Reshaping a nanobody against a DjlA domain protein

The target is a co-chaperone DjlA N-terminal domain-containing protein: MGEEVITLDTRLVMAASLIYMSSIDGTIAQQEWGQLKTVVGGDDDLLEAGLDYVRDTPLDKFLADAPALLNRDQRKCILLNVYDSLLSDGTIEPEEESLFDKFLEKFEFTRESIKNELDALFVKNNTKVIGI

The starting nanobody, numbered sequentially along its chain, is: QVQLQESGGGVVGPGGSLRLACAFSGRRASEAEIAWFRQTPGEERDFVAAIESDGSSTSYGDFVEGRFTITRDNAKNTVNLQMNFLKPEDTADYYCAAKLRINENIYLEYWGQGTQVTVSS

The predicted pose of the binder on its target:
Amino acid sequence: MGEEVITLDTRLVMAASLIYMSSIDGTIAQQEWGQLKTVVGGDDDLLEAGLDYVRDTPLDKFLADAPALLNRDQRKCILLNVYDSLLSDGTIEPEEESLFDKFLEKFEFTRESIKNELDALFVKNNTKVIGI
Amino acid sequence: QVQLQESGGGVVGPGGSLRLACAFSGRRASEAEIAWFRQTPGEERDFVAAIESDGSSTSYGDFVEGRFTITRDNAKNTVNLQMNFLKPEDTADYYCAAKLRINENIYLEYWGQGTQVTVSS
Repeated sequence: MGEEVITLDTRLVMAASLIYMSSIDGTIAQQEWGQLKTVVGGDDDLLEAGLDYVRDTPLDKFLADAPALLNRDQRKCILLNVYDSLLSDGTIEPEEESLFDKFLEKFEFTRESIKNELDALFVKNNTKVIGI
Repeated sequence: QVQLQESGGGVVGPGGSLRLACAFSGRRASEAEIAWFRQTPGEERDFVAAIESDGSSTSYGDFVEGRFTITRDNAKNTVNLQMNFLKPEDTADYYCAAKLRINENIYLEYWGQGTQVTVSS
């Protein structure tokens, strides 16, 4: 049994993006891991493959390789799911905003080009107006 | 997914001994550093002891003062904390935690449910 070289594909780009963002402070807590599992529809194997990929791949290499594997709809889907995961945890920290801007740049989006979708995510996640 | 289950807590008199066990399982759990923490109500968790995945290195919180010994048996997938000369101030919930290194910059962190230790006067 040799270690298999992990080939980046569309599904793995989603998992790796979530993992890189969640690990910005160096640690993924158990609660955060559970949230990532929810985003990928409970696909534990995909998240484990994502960990294996991230283990051997620096963020900058990932961001260089990933966009070519995605069409524009897939890029937007991934960007929105990444941002939604940050909002669901509460207030987004400056470091998280900065990393998200780097994702936007590499995926060839600007905040203006995705503003309506980001605004909708803020409304969706602002559950305090309902008291929860 | 690393899973951790503590056992061995209970009630003991001052000067007594207890042996806590942390059963670990799951993918790559044998590669994780395992540690014990304790917590009293209204306070932050205190570091008790830690042991590297191969058992080669251990560390202890200052309050341990040589009274506790952490050991690891990867064949049985357990980490044990032998606690001797227990004092009332050792009363707390004791938690097992795992830190699994993914690369130089990223760790996964897991926690058990805890086991209560009570040292009654």

All structures and all changes in affinity described here are computed, not measured.

Problem 1. What does N103Y/L108T, in the nanobody's CDR3 loop, do to the starting design?

Solution. Predicted affinity decreases sharply. Originally, N103 hydrogen-bonds to the backbone of target V54, and L108 rests against target I28, W33 and L51. Threonine is probably too small and polar for that hydrophobic patch, but the variant cannot be placed reliably, and either change could be responsible.

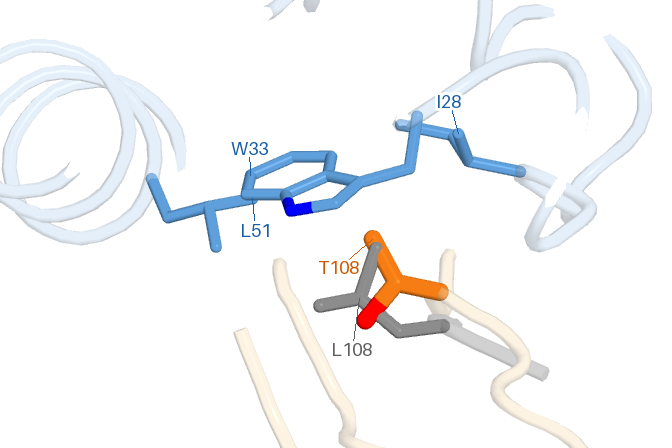
L108T beside target I28, W33 and L51, with the old side chain gray, the new one orange and target residues blue. Here and below, any dashes link polar atoms that lie close in one sampled model; some don't hold up in repeat predictions, and the text doesn't count them.

Problem 2. How does R27K/R28Q, in CDR1, fare?

Solution. Predicted affinity decreases. R27 forms a salt bridge with target E48, while R28 sits near the like-charged target R55. Lysine keeps the first charge and glutamine removes the second, so charge alone does not explain the loss, and the new geometry is uncertain.

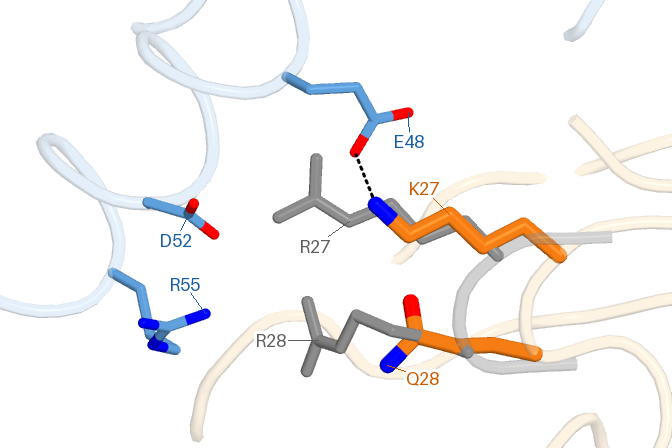
R27K/R28Q with target E48, D52 and R55.

Problem 3. What follows from R28Y/I102S, spanning CDR1 and CDR3?

Solution. A large decrease in predicted affinity follows. I102 lies against target L51 and R55, and serine would offer them little nonpolar surface. No dependable model confirms this, and the tyrosine may contribute.

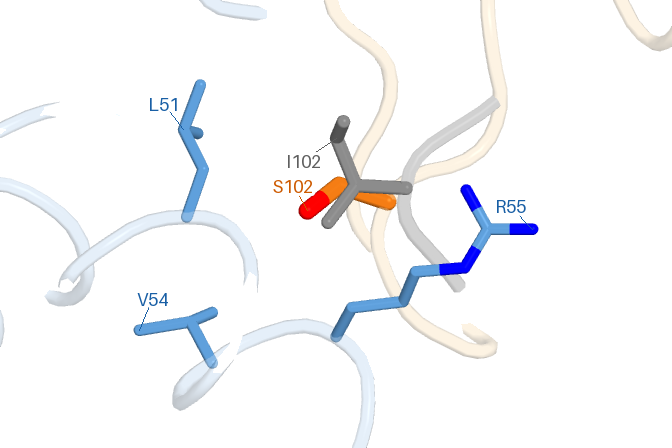
I102S with target L51, V54 and R55.

Problem 4. How does R27N/L108Q compare with the start?

Solution. Predicted affinity decreases steeply. The binding mode is unresolved, but asparagine cannot keep the salt bridge to target E48, and glutamine would bring a polar amide to the hydrophobic patch around target W33.

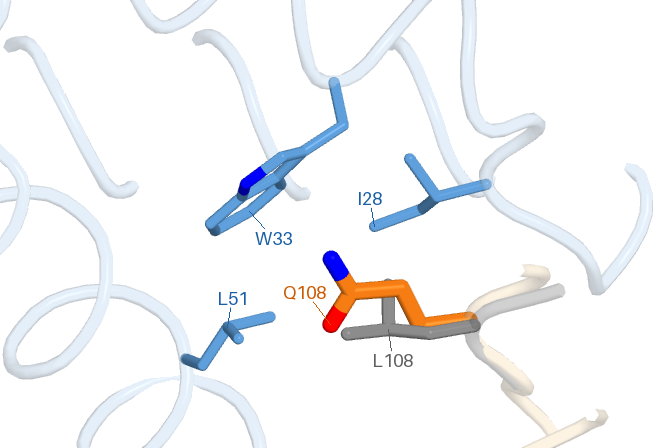
L108Q with target I28, W33 and L51.

Problem 5. What about R27K/L108H at the same positions?

Solution. Again predicted affinity decreases greatly, with no trustworthy placement. Binder position 27 stays positive, but histidine may suit target I28, W33 and L51 less well than leucine does. Neither change is isolated.

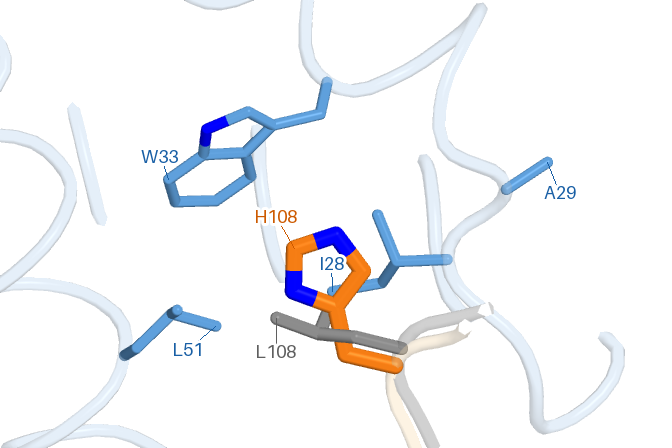
L108H with target I28, A29, W33 and L51.

Problem 6. What does I102W do alone?

Solution. It decreases predicted affinity. Tryptophan remains hydrophobic, so its bulk may be the difficulty beside target L51 and R55, although its contacts cannot be assigned.

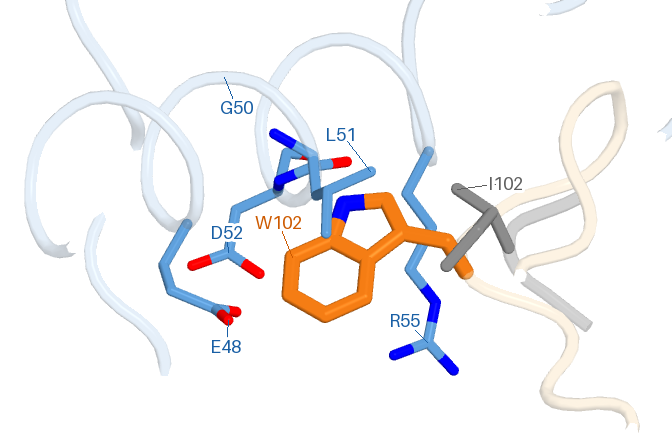
I102W laid onto the earlier design's pose, near target L51, D52 and R55.

Problem 7. What happens with R27K/E109Y, in CDR1 and CDR3?

Solution. Predicted affinity decreases markedly. E109 touches target T27 and pairs its backbone with target I28 and Q30. Tyrosine could in principle keep those hydrogen bonds, so without a reliable structure the cause stays open.

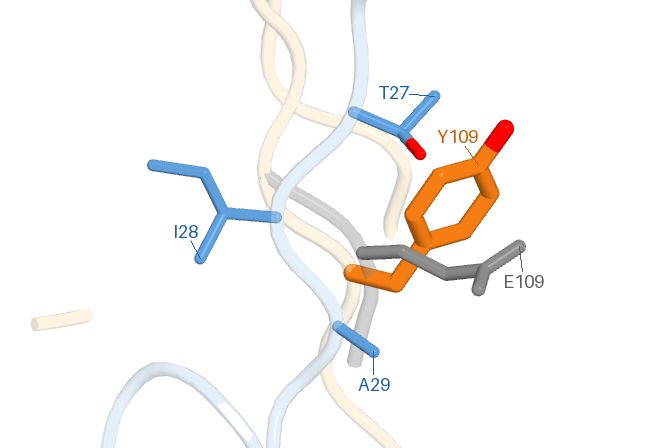
E109Y with target T27, I28 and A29.

Problem 8. How does Y107T/E109I, within CDR3, turn out?

Solution. Predicted affinity decreases, leaving the start as the running best. Y107 and E109 pair backbone to backbone with target G26, I28 and Q30. Threonine and isoleucine usually suit such strand-like pairing, so the original side chains may matter too. The new contacts are uncertain.

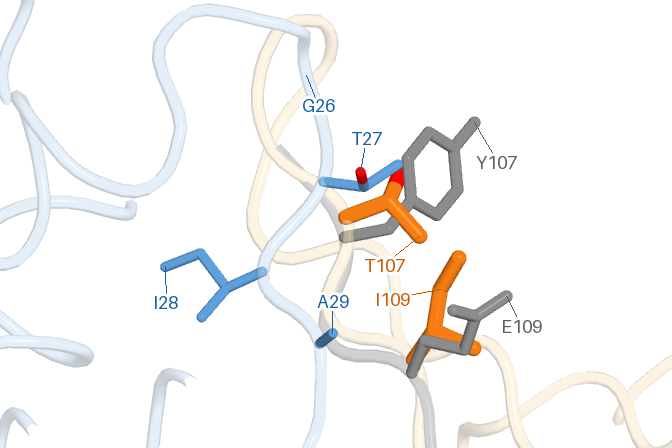
Y107T/E109I with target G26, T27, I28 and A29.

Problem 9. What is the effect of I106S in CDR3?

Solution. Predicted affinity increases, and this variant becomes the running best. Serine keeps isoleucine's contact with target S23 and adds target G26. Elsewhere, binder E31 gains a salt bridge and R101 a backbone hydrogen bond, both to target R55, while R28 bonds to the backbone of target E48. I102 and N103 leave target R55, and N103 loses its bond to target V54. The smaller residue may let the loops settle differently.

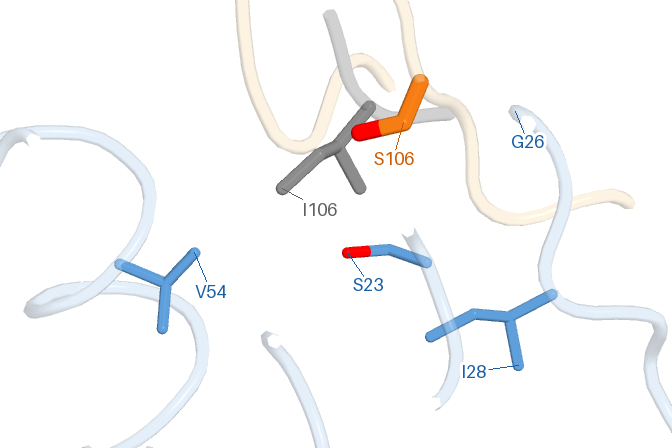
I106S with target S23, G26, I28 and V54.

Problem 10. With S106 in place, what does R28W/N103Q do?

Solution. The pair increases predicted affinity and is carried forward. By now R28 forms salt bridges with target E48 and D52, but remains near target R55. Tryptophan gives up those bridges and that repulsion, lying across target E48, L51 and D52 and hydrogen-bonding to D52. Where N103 only grazes target S23, the longer glutamine bonds to the backbone of target V54 and T57. L100 and I102 also gain contacts, while R27 loses some. Either change could supply the benefit.

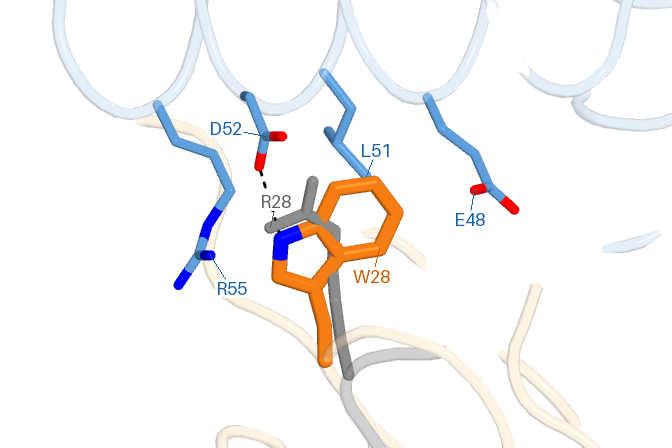
R28W with target E48, L51, D52 and R55.

Problem 11. What comes of E31D in CDR1?

Solution. Predicted affinity is essentially unchanged, and E31 stays. Both acids form a salt bridge with target R55, suggesting that charge matters more than length. I102 loses contact with target V54 at no evident cost.

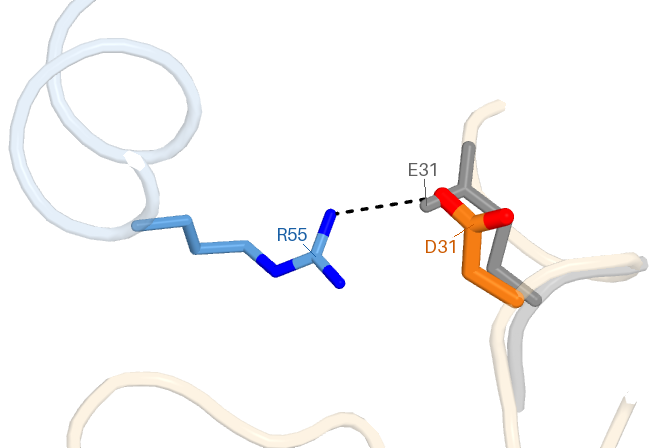
E31D with target R55.

Problem 12. How does the running best respond to I102F?

Solution. Its predicted affinity decreases sharply, so I102 stays. Phenylalanine keeps isoleucine's contacts with target I28, L51 and V54 and adds I19, S23 and R55. However, binder L100 and R101 lose their hold on target R55, and S106 leaves target S23. The ring seems to displace its neighbours, consistent with the tryptophan result.

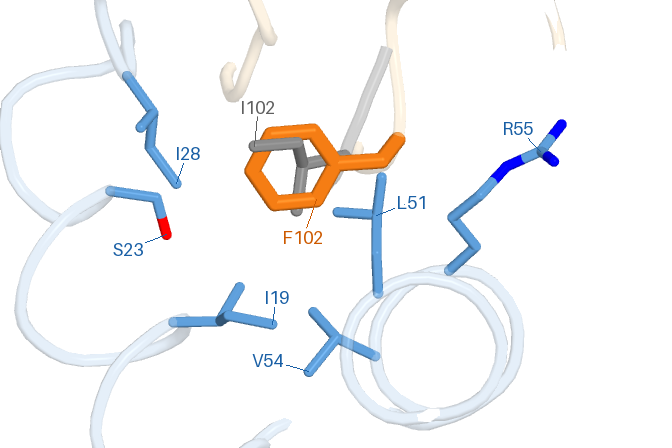
I102F with target I19, S23, I28, L51, V54 and R55.

Problem 13. What does N105T/Y110F, in CDR3, bring?

Solution. It brings an increase in predicted affinity, and both changes are kept. Binder residue 105 only brushes target G26 in either form. F110 retains tyrosine's contact with target Q30 and adds target W33, while R27 regains contact with target E48. Dropping the hydroxyl may favor aromatic packing, though Y110F is not tested alone.

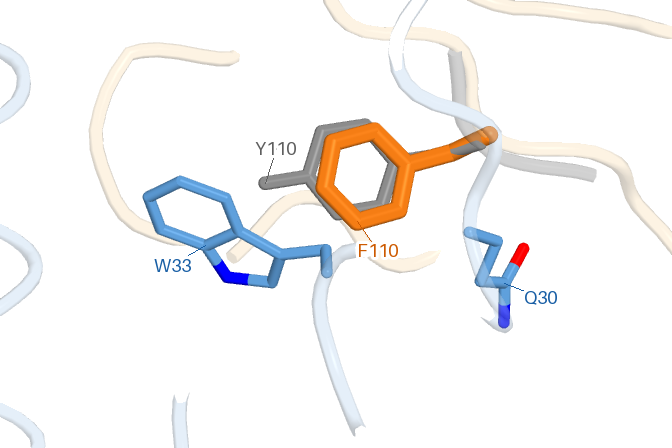
Y110F with target Q30 and W33.

Problem 14. How does Q103R/S106V, in the same loop, compare?

Solution. Predicted affinity decreases, and neither change is kept. Arginine preserves the bond to the backbone of target T57 but loses glutamine's bond and packing with target V54, a plausible cause. Valine touches target S23 and G26 as serine does, though its resemblance to the earlier isoleucine may also count against it.

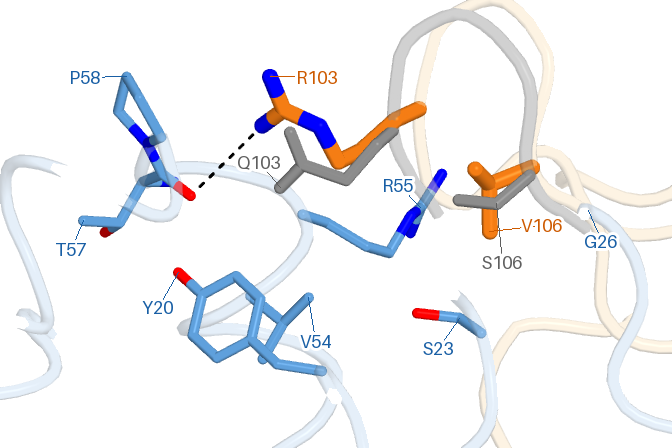
Q103R/S106V with target S23, G26, V54 and T57.

Problem 15. What does E31D do with T105 and F110 present?

Solution. Predicted affinity again holds about level, so E31 remains. The salt bridge to target R55 survives the shorter side chain, although binder W28 loses contact with target W33.

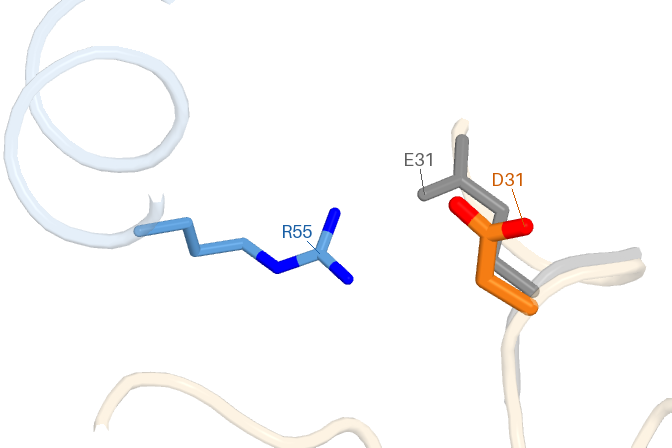
E31D beside target R55.

The overall best is variant 13, which carries R28W/N103Q/N105T/I106S/Y110F and has far higher predicted affinity than the start, with a moderately confident interface: QVQLQESGGGVVGPGGSLRLACAFSGRWASEAEIAWFRQTPGEERDFVAAIESDGSSTSYGDFVEGRFTITRDNAKNTVNLQMNFLKPEDTADYYCAAKLRIQETSYLEFWGQGTQVTVSS

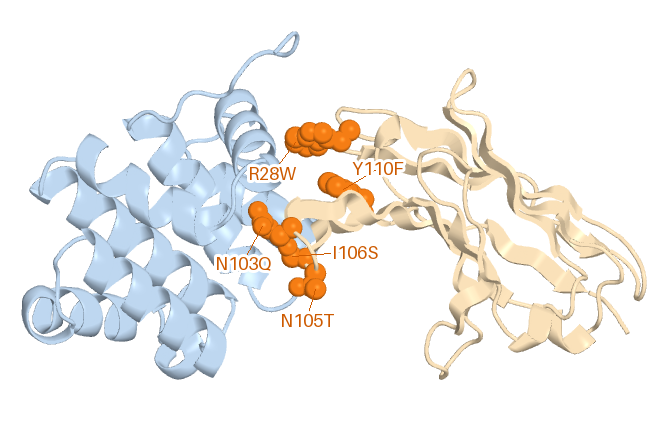
The final complex, with the target pale blue, the binder pale orange and side chains that differ from the start as orange spheres.

Against this target, the predictions favor a CDR3 whose backbone at Y107 and E109 pairs with target G26, I28 and Q30. Beside it, medium-sized aliphatic I102 and L108 together cover target I28, W33, L51 and V54. The predictions also favor a small serine at binder position 106 and accept either acid at 31, opposite target R55.

Support for the other binder positions comes from paired changes: arginine at 27 and tryptophan at 28 by target E48 and D52, glutamine at 103 reaching the target backbone, and phenylalanine at 110 against target W33. The predictions argue against aromatic bulk at 102 and, less directly, against polar residues at 102 or 108 and replacement of R27, Y107 or E109.